Mutating an antibody Fv against a TrmB family transcriptional regulator

Target, a TrmB family transcriptional regulator from Archaeoglobi (residues unprefixed): MMSIKQMAKTMDCKSFLQCFFGLNSEDVRVYEALSMGFERIEDISKFVGKKENSVYKSLQKLMISGLAYREKKVIEGGGYYFVYKPTPKSEIAREIENVLNELCEKVKSLMRDFLDSGPRLQGLRNLQ

Starting Fv (heavy chain H: and light chain L:, each numbered sequentially): VH: EVQLVESGAEVKKPGSSVKVSCMASGGSIEDYAFSWVRQAPGQGLEWMGGIFLLFGLINYAQKFQGRVTITADASTSTVYMELSSLRSEDTAVYYCARLPELTPPPEGREESDVWGQGTTVTVSS VL: QSALTQPASLSGSPGQSITISCSGSSSYLRFGYGVSWYQQHPGKAPKLIIYDDDDRPSGVSDRLSGSKSGTTASLTISGLQAEDEADYYCSSFGPYLVTVFGGGTKLTVL

Predicted complex (target, then binder):
Amino acid sequence: MMSIKQMAKTMDCKSFLQCFFGLNSEDVRVYEALSMGFERIEDISKFVGKKENSVYKSLQKLMISGLAYREKKVIEGGGYYFVYKPTPKSEIAREIENVLNELCEKVKSLMRDFLDSGPRLQGLRNLQ
Amino acid sequence: EVQLVESGAEVKKPGSSVKVSCMASGGSIEDYAFSWVRQAPGQGLEWMGGIFLLFGLINYAQKFQGRVTITADASTSTVYMELSSLRSEDTAVYYCARLPELTPPPEGREESDVWGQGTTVTVSS
Amino acid sequence: QSALTQPASLSGSPGQSITISCSGSSSYLRFGYGVSWYQQHPGKAPKLIIYDDDDRPSGVSDRLSGSKSGTTASLTISGLQAEDEADYYCSSFGPYLVTVFGGGTKLTVL
Repeated sequence: MMSIKQMAKTMDCKSFLQCFFGLNSEDVRVYEALSMGFERIEDISKFVGKKENSVYKSLQKLMISGLAYREKKVIEGGGYYFVYKPTPKSEIAREIENVLNELCEKVKSLMRDFLDSGPRLQGLRNLQ
Repeated sequence: EVQLVESGAEVKKPGSSVKVSCMASGGSIEDYAFSWVRQAPGQGLEWMGGIFLLFGLINYAQKFQGRVTITADASTSTVYMELSSLRSEDTAVYYCARLPELTPPPEGREESDVWGQGTTVTVSS
Repeated sequence: QSALTQPASLSGSPGQSITISCSGSSSYLRFGYGVSWYQQHPGKAPKLIIYDDDDRPSGVSDRLSGSKSGTTASLTISGLQAEDEADYYCSSFGPYLVTVFGGGTKLTVL
């Protein structure tokens, strides 16, 4: 397992997104299909060469991770179906920044607790 | 048709814990996301956290982080919520909810949210 | 602070139509999994009246309708009746299991 310091030095764009969102290779292929404009499960399934059940699972993972969303389309004469779209990259970037900021604030809080705990840390505060 | 049946009302003392169960009849729980929501008297609805076993995902509202634990037992189709260090302001009705299928098949109908009947938890000294 | 914004109160006369708004971030209104609406009478549990933006559960009057455009969802009650006097909550399920609720709208029928 790489430390956060090691990951910050060596992570590239592709491995970061897969690691950050926990995606396997099938999930990435489904995301690529969405990015190319395939919106219907049937069409995504044909493009990636996987059964629709597998595509449904990857879409769920992408949606729960904030990388995809759905839109309801109303059919003339009644009924509806869903199309699936990639979340705009600006929205994904904002979500990544929000998560990173939350993590940073949690780490700062833990560091404050560490510095405030126990007599062995009193010396550091006293040097101020 | 799935029904969510919650455990019975509880009266608790401050500082104790409560564990509410939510049994899903008529299906497995692994493929659906579940949420816990509470409502204190005279207040609005408040999300506490959720679980989605298929993706190994558990998330808590920041307000309850450190005090709430959500677990599930797929063999009994039951989801649990445990709230520790109870205070009088934790007096509320606690609901579990099963969220609808995110990617229904084309022939499938989108199902509505399914809610349990609510569990009243009273915290009094 | 509610992640979805609703007016705190609205009023209308019997027979009128009234619309309750629910606005929030794209994460919940565009990129979430659909908007639900709940009606709650005093002393009773919330009742689901709209799900997936505009669908009604069995047994819910067709006087109640939902819609969504952009980052705003709306609940419209036509032919307002005394029984419609209640609290109304919008809700959305979004990424990472986060479920958000509006602060509620108290509807008074005058």

All structures and outcomes here are computed rather than measured, with each effect found by comparing the scores of predicted interfaces.

1. The starting design is the reference for H:L54F/L:F31Y. H:Leu54 in CDR-H2 rests against the target's Lys57, and L:Phe31 in CDR-L1 against Tyr69, Thr87, Pro88 and Glu91. Computed binding is essentially unchanged, and neither mutation is kept. H:Phe54 still meets Lys57, and L:Tyr31 covers the same patch apart from Thr87, so the new side chains appear to do much the same work.

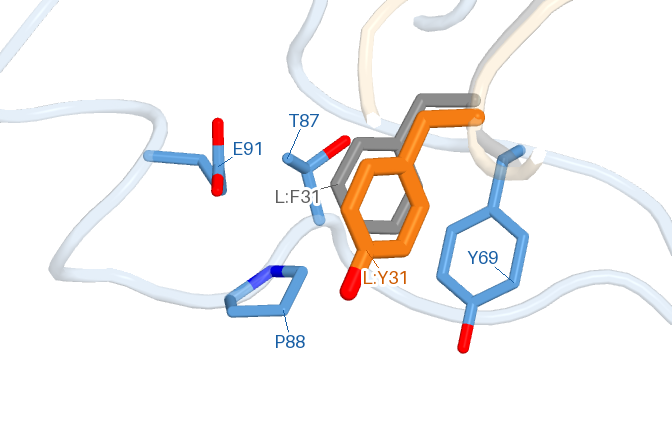
L:F31Y beside Tyr69, Thr87, Pro88 and Glu91, with the old side chain gray, the new one orange and target residues blue. These views use one predicted model apiece and draw its polar contacts as dashes; the text follows the consensus of the predictions, so the two can differ.

2. In H:F55L/H:P104K/L:G94P/L:P95R, the outgoing H:Phe55 lies against Gln60 and Lys61, and H:Pro104 in CDR-H3 against Phe82. In CDR-L3, L:Gly94 grazes Ile64 and L:Pro95 contacts Gly66. The variant comes out far behind in the prediction and is dropped. It cannot be placed reliably on the target, so contacts offer no explanation, though changing prolines in two loops may reshape both.

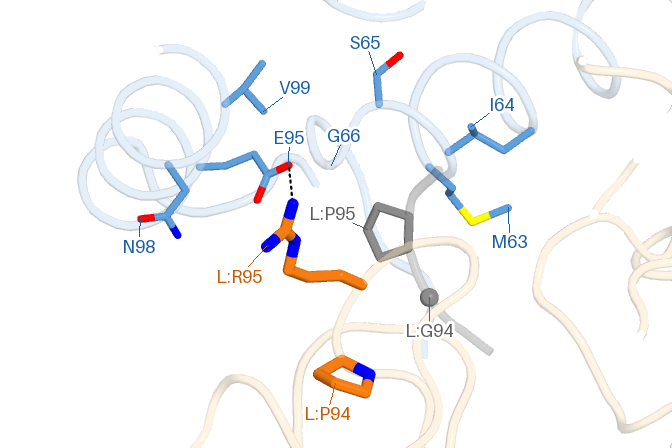
L:G94P/L:P95R with target residues Met63, Ile64, Ser65, Gly66 and Glu95.

3. H:T103I/H:P106Y/H:E110Y alters CDR-H3. H:Thr103 hydrogen-bonds to the Tyr56 backbone and contacts Leu59, Gln60 and Tyr84. H:Pro106 brushes Glu42 and Tyr56, and the H:Glu110 backbone bonds to Tyr80. Computed binding goes down sharply, and the reference stays. No dependable pose emerges; losing the threonine hydroxyl and adding bulky rings are both possible causes.

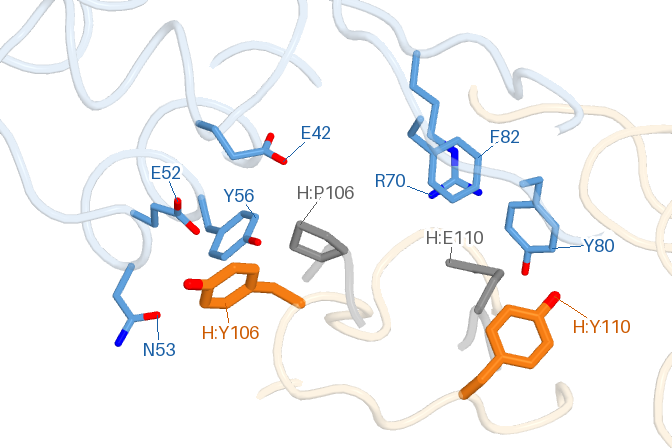
H:P106Y/H:E110Y laid onto the reference pose, with target residues Glu42, Tyr56, Tyr80 and Phe82.

4. L:Y33D/L:P95E/L:Y96I replaces the proline on Gly66 and two tyrosines. L:Tyr33 lies against Met63 and Ile64 and hydrogen-bonds to their backbones and to Arg70, while L:Tyr96 bonds to the Ile64 and Ser65 backbones and touches Glu95. By the score the variant is far inferior, and it is discarded. Its placement is uncertain, but new acids plausibly suit neither the hydrophobic patch nor nearby Glu95.

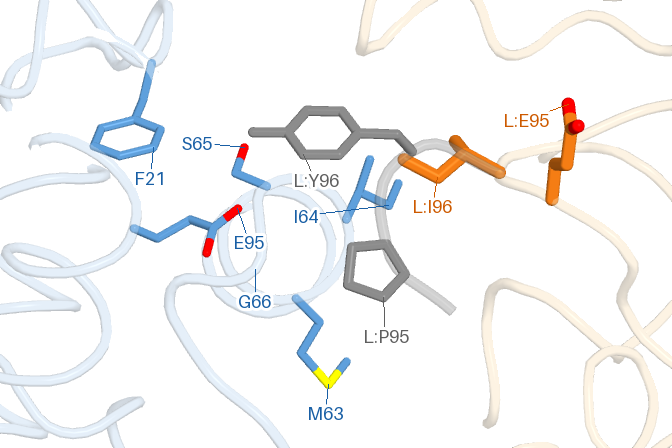
L:P95E/L:Y96I with target residues Met63, Ile64, Ser65, Gly66 and Glu95.

5. H:P105D/L:F31Y changes a CDR-H3 proline that skims Tyr56, along with the phenylalanine on the Tyr69 patch. Computed binding goes up, making this the reference. H:Asp105 still only skims Tyr56, L:Tyr31 contacts Tyr69, Pro88 and Glu91, and the H:Glu101 backbone gains a hydrogen bond to Arg70. Removing the proline may let the loop settle differently, although neither mutation is tested alone.

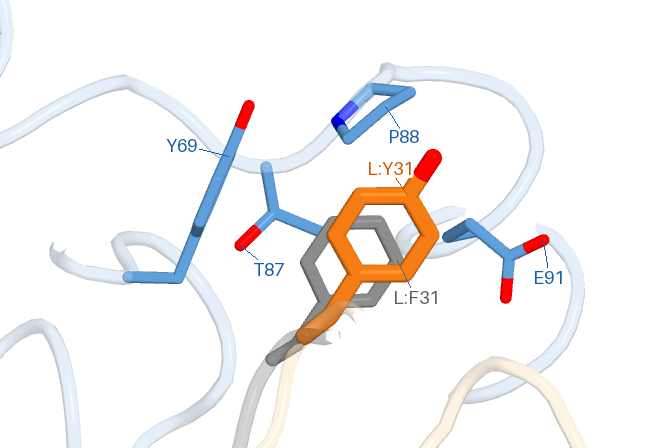
L:F31Y with target residues Tyr69, Thr87, Pro88 and Glu91.

6. H:P106W/L:D54W puts tryptophans where H:Pro106 now touches Ile41 and Tyr56 and where L:Asp54 in CDR-L2 forms a salt bridge with Lys72. The prediction puts the pair far behind, so the reference holds. H:Trp106 touches only Ile41, L:Trp54 lies against Lys72 and Val74, and the bond from H:Glu101 to Arg70 disappears. The new packing probably cannot repay the lost charge pair and altered CDR-H3 fit.

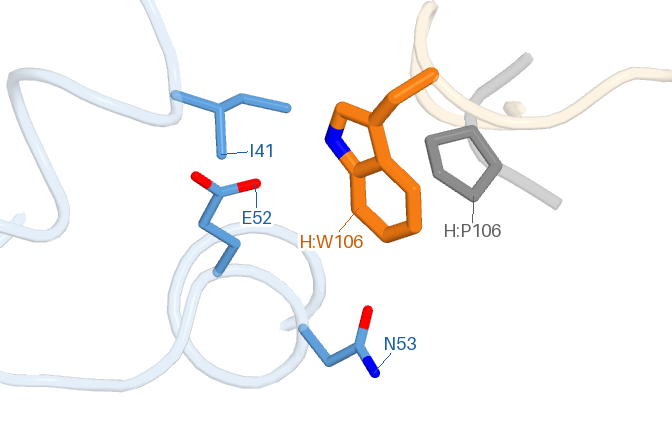
H:P106W with target residues Ile41, Glu52 and Asn53, the old binder laid onto the new pose.

7. The next trial is H:G56D/H:E101G/H:P106L/L:Y33W. H:Gly56 in CDR-H2 has no stable target contact, H:Glu101 bonds through its backbone to Arg70, H:Pro106 touches Ile41 and Tyr56, and L:Tyr33 covers Met63 and Ile64, bonding to the latter's backbone. The variant is superior by the score and becomes the reference. H:Leu106 adds contact with Glu52 and a backbone hydrogen bond to Asn53, while L:Trp33 gives up the Ile64 bond but reaches Gln60. H:Gly101 keeps the Arg70 bond, and H:Asp56 stays unengaged. New hydrogen bonds from H:Thr103 to Tyr56 and from the H:Pro104 backbone to Lys57 suggest a better seated CDR-H3, though no single mutation can be credited.

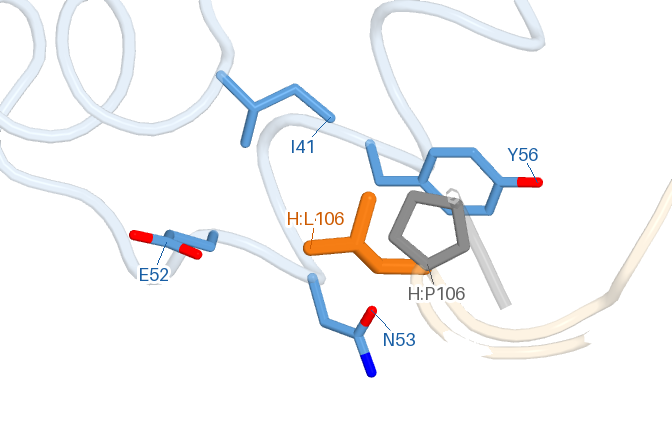
H:P106L with target residues Ile41, Glu52, Asn53 and Tyr56.

8. H:L106I/L:L29M/L:Y96N changes the leucine spanning Ile41, Glu52, Asn53 and Tyr56, a CDR-L1 leucine without lasting target contact, and the tyrosine that rests on Ser65 and shares a backbone bond with Ile64. It comes out ahead in the prediction, and all three mutations carry forward. H:Ile106 lies against Glu52, Asn53 and Tyr56. L:Asn96 retains the backbone bond and adds a hydrogen bond to Glu95, while H:Glu107 gains contact with Phe82 and a bond to Tyr84. These additions may outweigh the lost bond between H:Pro104 and Lys57; L:Met29 remains unengaged.

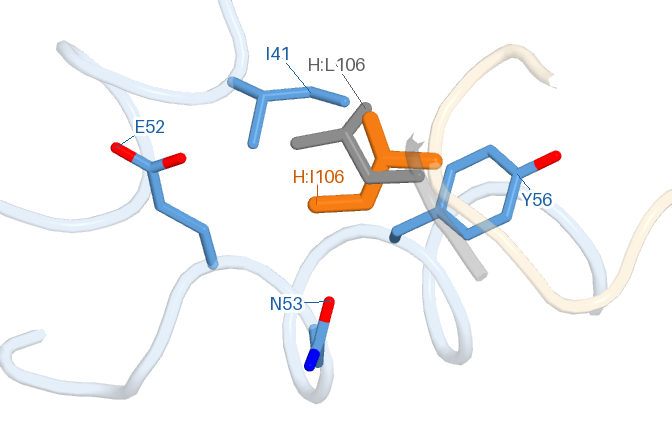
H:L106I with target residues Ile41, Glu52, Asn53 and Tyr56.

9. Before H:L54G/L:D52L/L:N96L/L:L97I, H:Leu54 grazes Lys57 and Gln60, L:Asp52 forms a salt bridge with Arg70, L:Asn96 bonds to Glu95, and L:Leu97 touches Ile64. Computed binding goes down, and the set is rejected. L:Leu52 meets Phe82 but cannot pair with Arg70, L:Leu96 loses the Glu95 bond, and H:Gly54 and L:Ile97 have no stable partners. Trading polar pairings for hydrocarbon likely contributes.

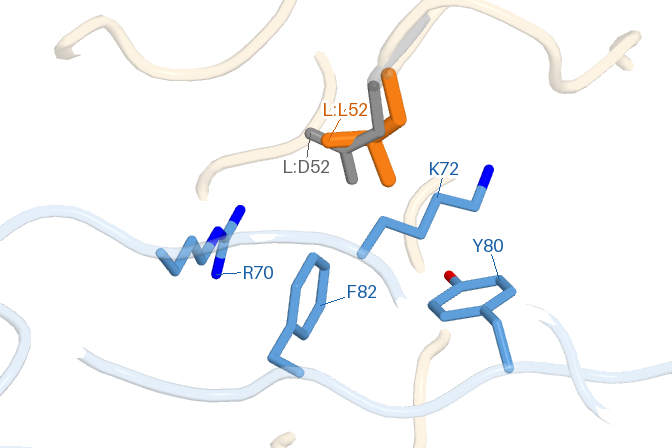
L:D52L with target residues Arg70, Lys72, Tyr80 and Phe82.

10. L:Y31W/L:W33I changes the CDR-L1 tyrosine on Tyr69, Pro88 and Glu91 and the tryptophan on Gln60, Met63 and Ile64. The prediction is about level, leaving the reference in place. L:Trp31 keeps the same partners, whereas L:Ile33 retains only Met63. H:Leu57 picks up Ile64, which may help offset that reduction and a lost hydrogen bond between H:Thr103 and Tyr56.

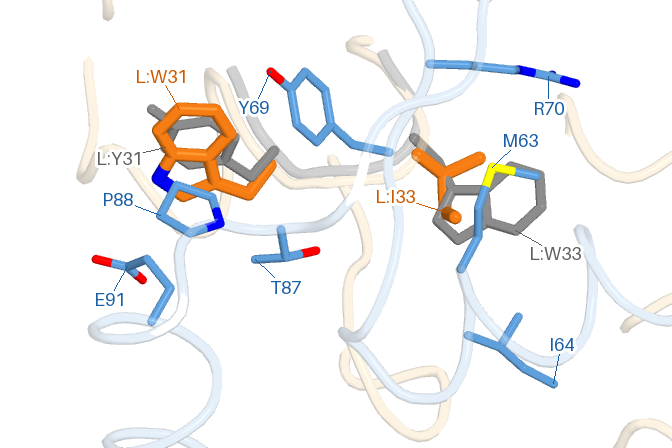
L:Y31W/L:W33I with target residues Met63, Ile64, Tyr69, Pro88 and Glu91.

11. H:L54Y/H:F55V/L:D55M replaces the leucine near Lys57 and Gln60, the phenylalanine on Gln60 and Lys61, and a CDR-L2 aspartate that pairs with Lys72 and hydrogen-bonds to Tyr80. Computed binding falls steeply, and nothing is retained. H:Tyr54 meets Gln60 and H:Val55 shifts to Ile64, while L:Met55 touches Tyr80 without either polar bond. Losing both the phenyl ring and the acid is a likely cause, and the H:Gly101 bond to Arg70 also goes.

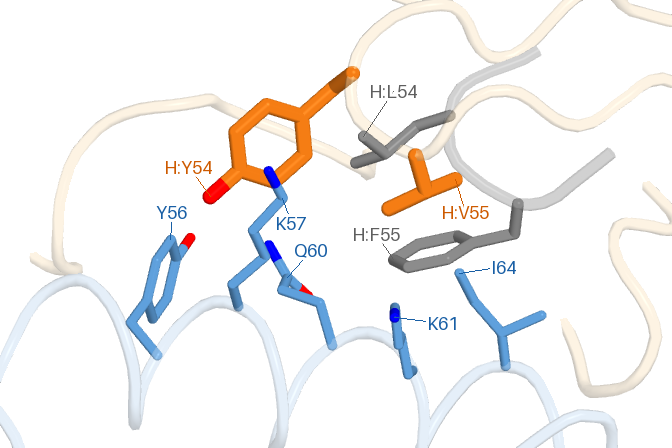
H:L54Y/H:F55V with target residues Lys57, Gln60, Lys61 and Ile64.

12. H:G101P/H:R109K acts on both flanks of CDR-H3, where the H:Gly101 backbone bonds to Arg70 and H:Arg109 brushes Tyr80. Inferior by the score, this variant is set aside. H:Pro101 only grazes Arg70, whose bond passes to H:Leu102, and H:Lys109 has no stable contact. H:Thr103 loses its hydrogen bonds to Tyr56 and Gln60, perhaps because proline restricts the nearby backbone.

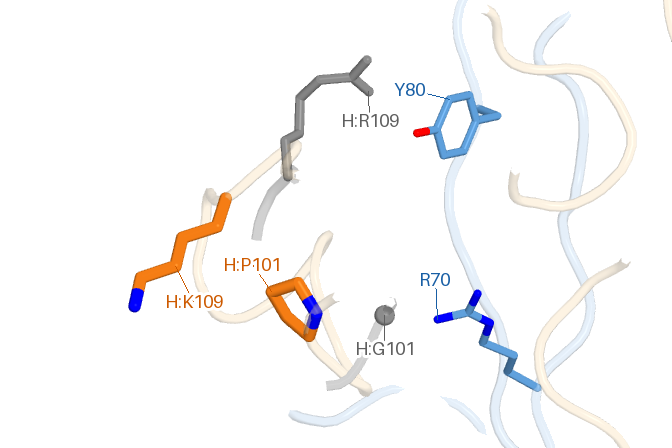
H:G101P/H:R109K with target residues Arg70 and Tyr80.

13. H:T103L/H:R109H again changes the arginine near Tyr80, together with the threonine whose hydroxyl bonds to Tyr56 and whose backbone bonds to Tyr56 and Gln60. It lands far behind in the prediction, and the reference stands. H:Leu103 keeps only the Gln60 bond, H:His109 is unengaged, and the H:Gly101 bond to Arg70 is lost. Together with trial 3, this suggests that H:103 suits a small polar residue, though neither trial isolates it.

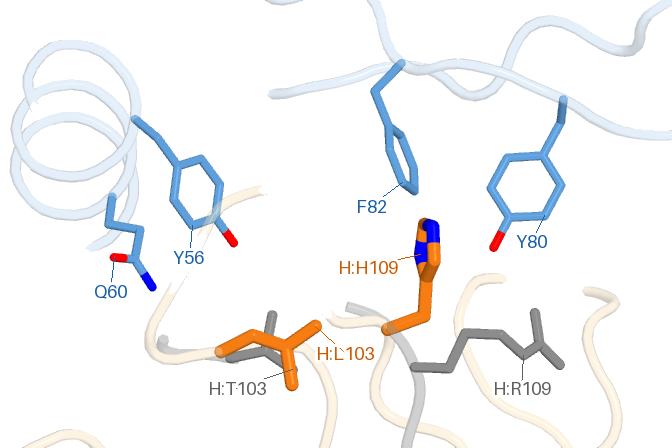
H:T103L/H:R109H with target residues Tyr56, Gln60, Tyr80 and Phe82.

14. In H:F55E/H:E107Y/L:Y51N/L:N96D, the outgoing H:Phe55 covers Gln60 and Lys61, H:Glu107 engages Phe82 and Tyr84, framework L:Tyr51 skims Lys72, and L:Asn96 bonds to Glu95. Computed binding goes down, so the mutations are dropped. H:Glu55 retains only Lys61, H:Tyr107 merely grazes Glu52, and L:Asn51 has no stable contact. L:Asp96 puts a negative charge beside Glu95, so repulsion may add to the lost packing.

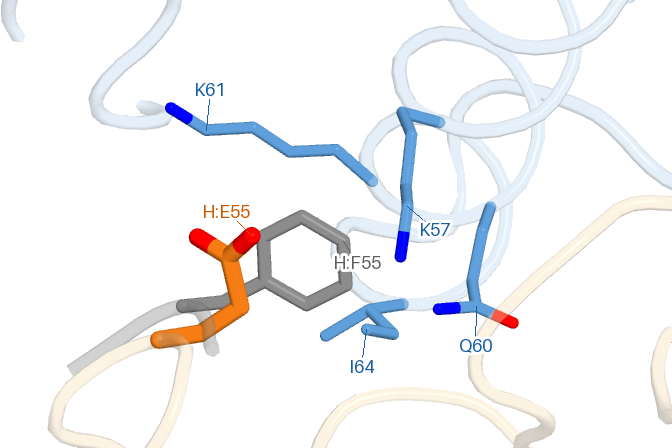
H:F55E with target residues Lys57, Gln60, Lys61 and Ile64.

15. H:G101T/H:I106F/L:Y31N/L:L97Y replaces the glycine bonded to Arg70, the isoleucine on Glu52, Asn53 and Tyr56, the tyrosine on the Tyr69 patch and the leucine on Ile64. The score rates it far inferior, and the reference is unchanged. Without a trustworthy pose the cause stays open, but crowding by the new rings or loss of the L:31 aromatic could contribute.

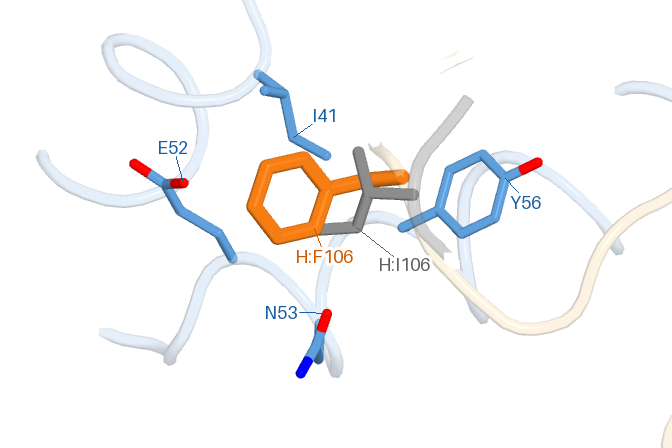
H:I106F with target residues Ile41, Glu52, Asn53 and Tyr56.

16. H:F55Q/H:E107W/L:L97I changes the phenylalanine on Gln60 and Lys61, the glutamate on Phe82 and Tyr84, and the leucine on Ile64. Computed binding drops substantially, and the variant is not kept. H:Gln55 hydrogen-bonds to Ser65 and the Phe21 and Lys61 backbones, and L:Ile97 still touches Ile64. However, H:Trp107 finds no stable partner and H:Gly101 loses its Arg70 bond. The added hydrogen bonds apparently do not compensate for the lost phenyl ring and CDR-H3 contacts.

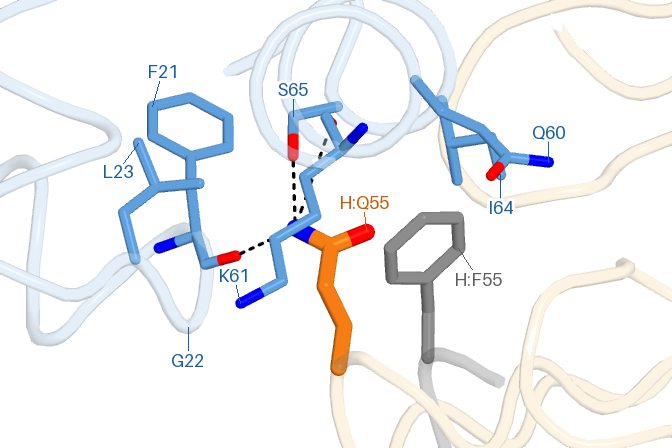
H:F55Q with target residues Phe21, Gln60, Lys61, Ile64 and Ser65.

The best design comes from trial 8 and is far ahead of the start in the prediction. It carries H:G56D/H:E101G/H:P105D/H:P106I/L:L29M/L:F31Y/L:Y33W/L:Y96N.

Final sequence: VH: EVQLVESGAEVKKPGSSVKVSCMASGGSIEDYAFSWVRQAPGQGLEWMGGIFLLFDLINYAQKFQGRVTITADASTSTVYMELSSLRSEDTAVYYCARLPGLTPDIEGREESDVWGQGTTVTVSS VL: QSALTQPASLSGSPGQSITISCSGSSSYMRYGWGVSWYQQHPGKAPKLIIYDDDDRPSGVSDRLSGSKSGTTASLTISGLQAEDEADYYCSSFGPNLVTVFGGGTKLTVL

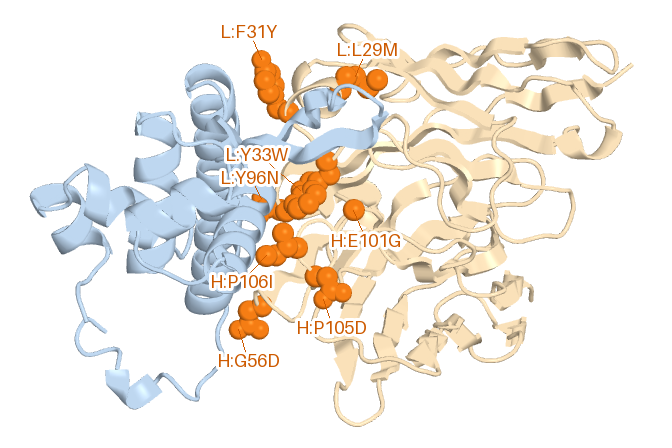
The whole final complex, with the target pale blue, the binder pale orange and side chains that differ from the start as orange spheres.

Because the mutations come in groups, preferences at single positions are inferences. In CDR-H3, the predictions favor a loop fitted around the target's Tyr56, with flexible H:Gly101 bonding to Arg70, small polar H:Thr103, a backbone bond from H:Asp105, a branched aliphatic residue at H:106, and H:Glu107 against Phe82 and Tyr84. Along the helix from Gln60 to Ile64, they favor hydrophobic cover from H:Phe55, L:Trp33 and L:Leu97, although isoleucine at L:33 is tolerated alongside L:Trp31. An aromatic at L:31 suits the patch of Tyr69, Pro88 and Glu91. The charged sites call for complementary partners: L:Asp52, L:Asp54 and L:Asp55 facing Arg70 and Lys72, and a neutral hydrogen-bond donor such as L:Asn96 facing Glu95.

The predictions disfavor combinations that put aromatics at H:106 or H:107, a larger hydrophobic residue at H:103, proline at H:101 or an acid near the target's Glu95, as well as those that remove H:Phe55 or a CDR-L2 acid facing Arg70 or Lys72.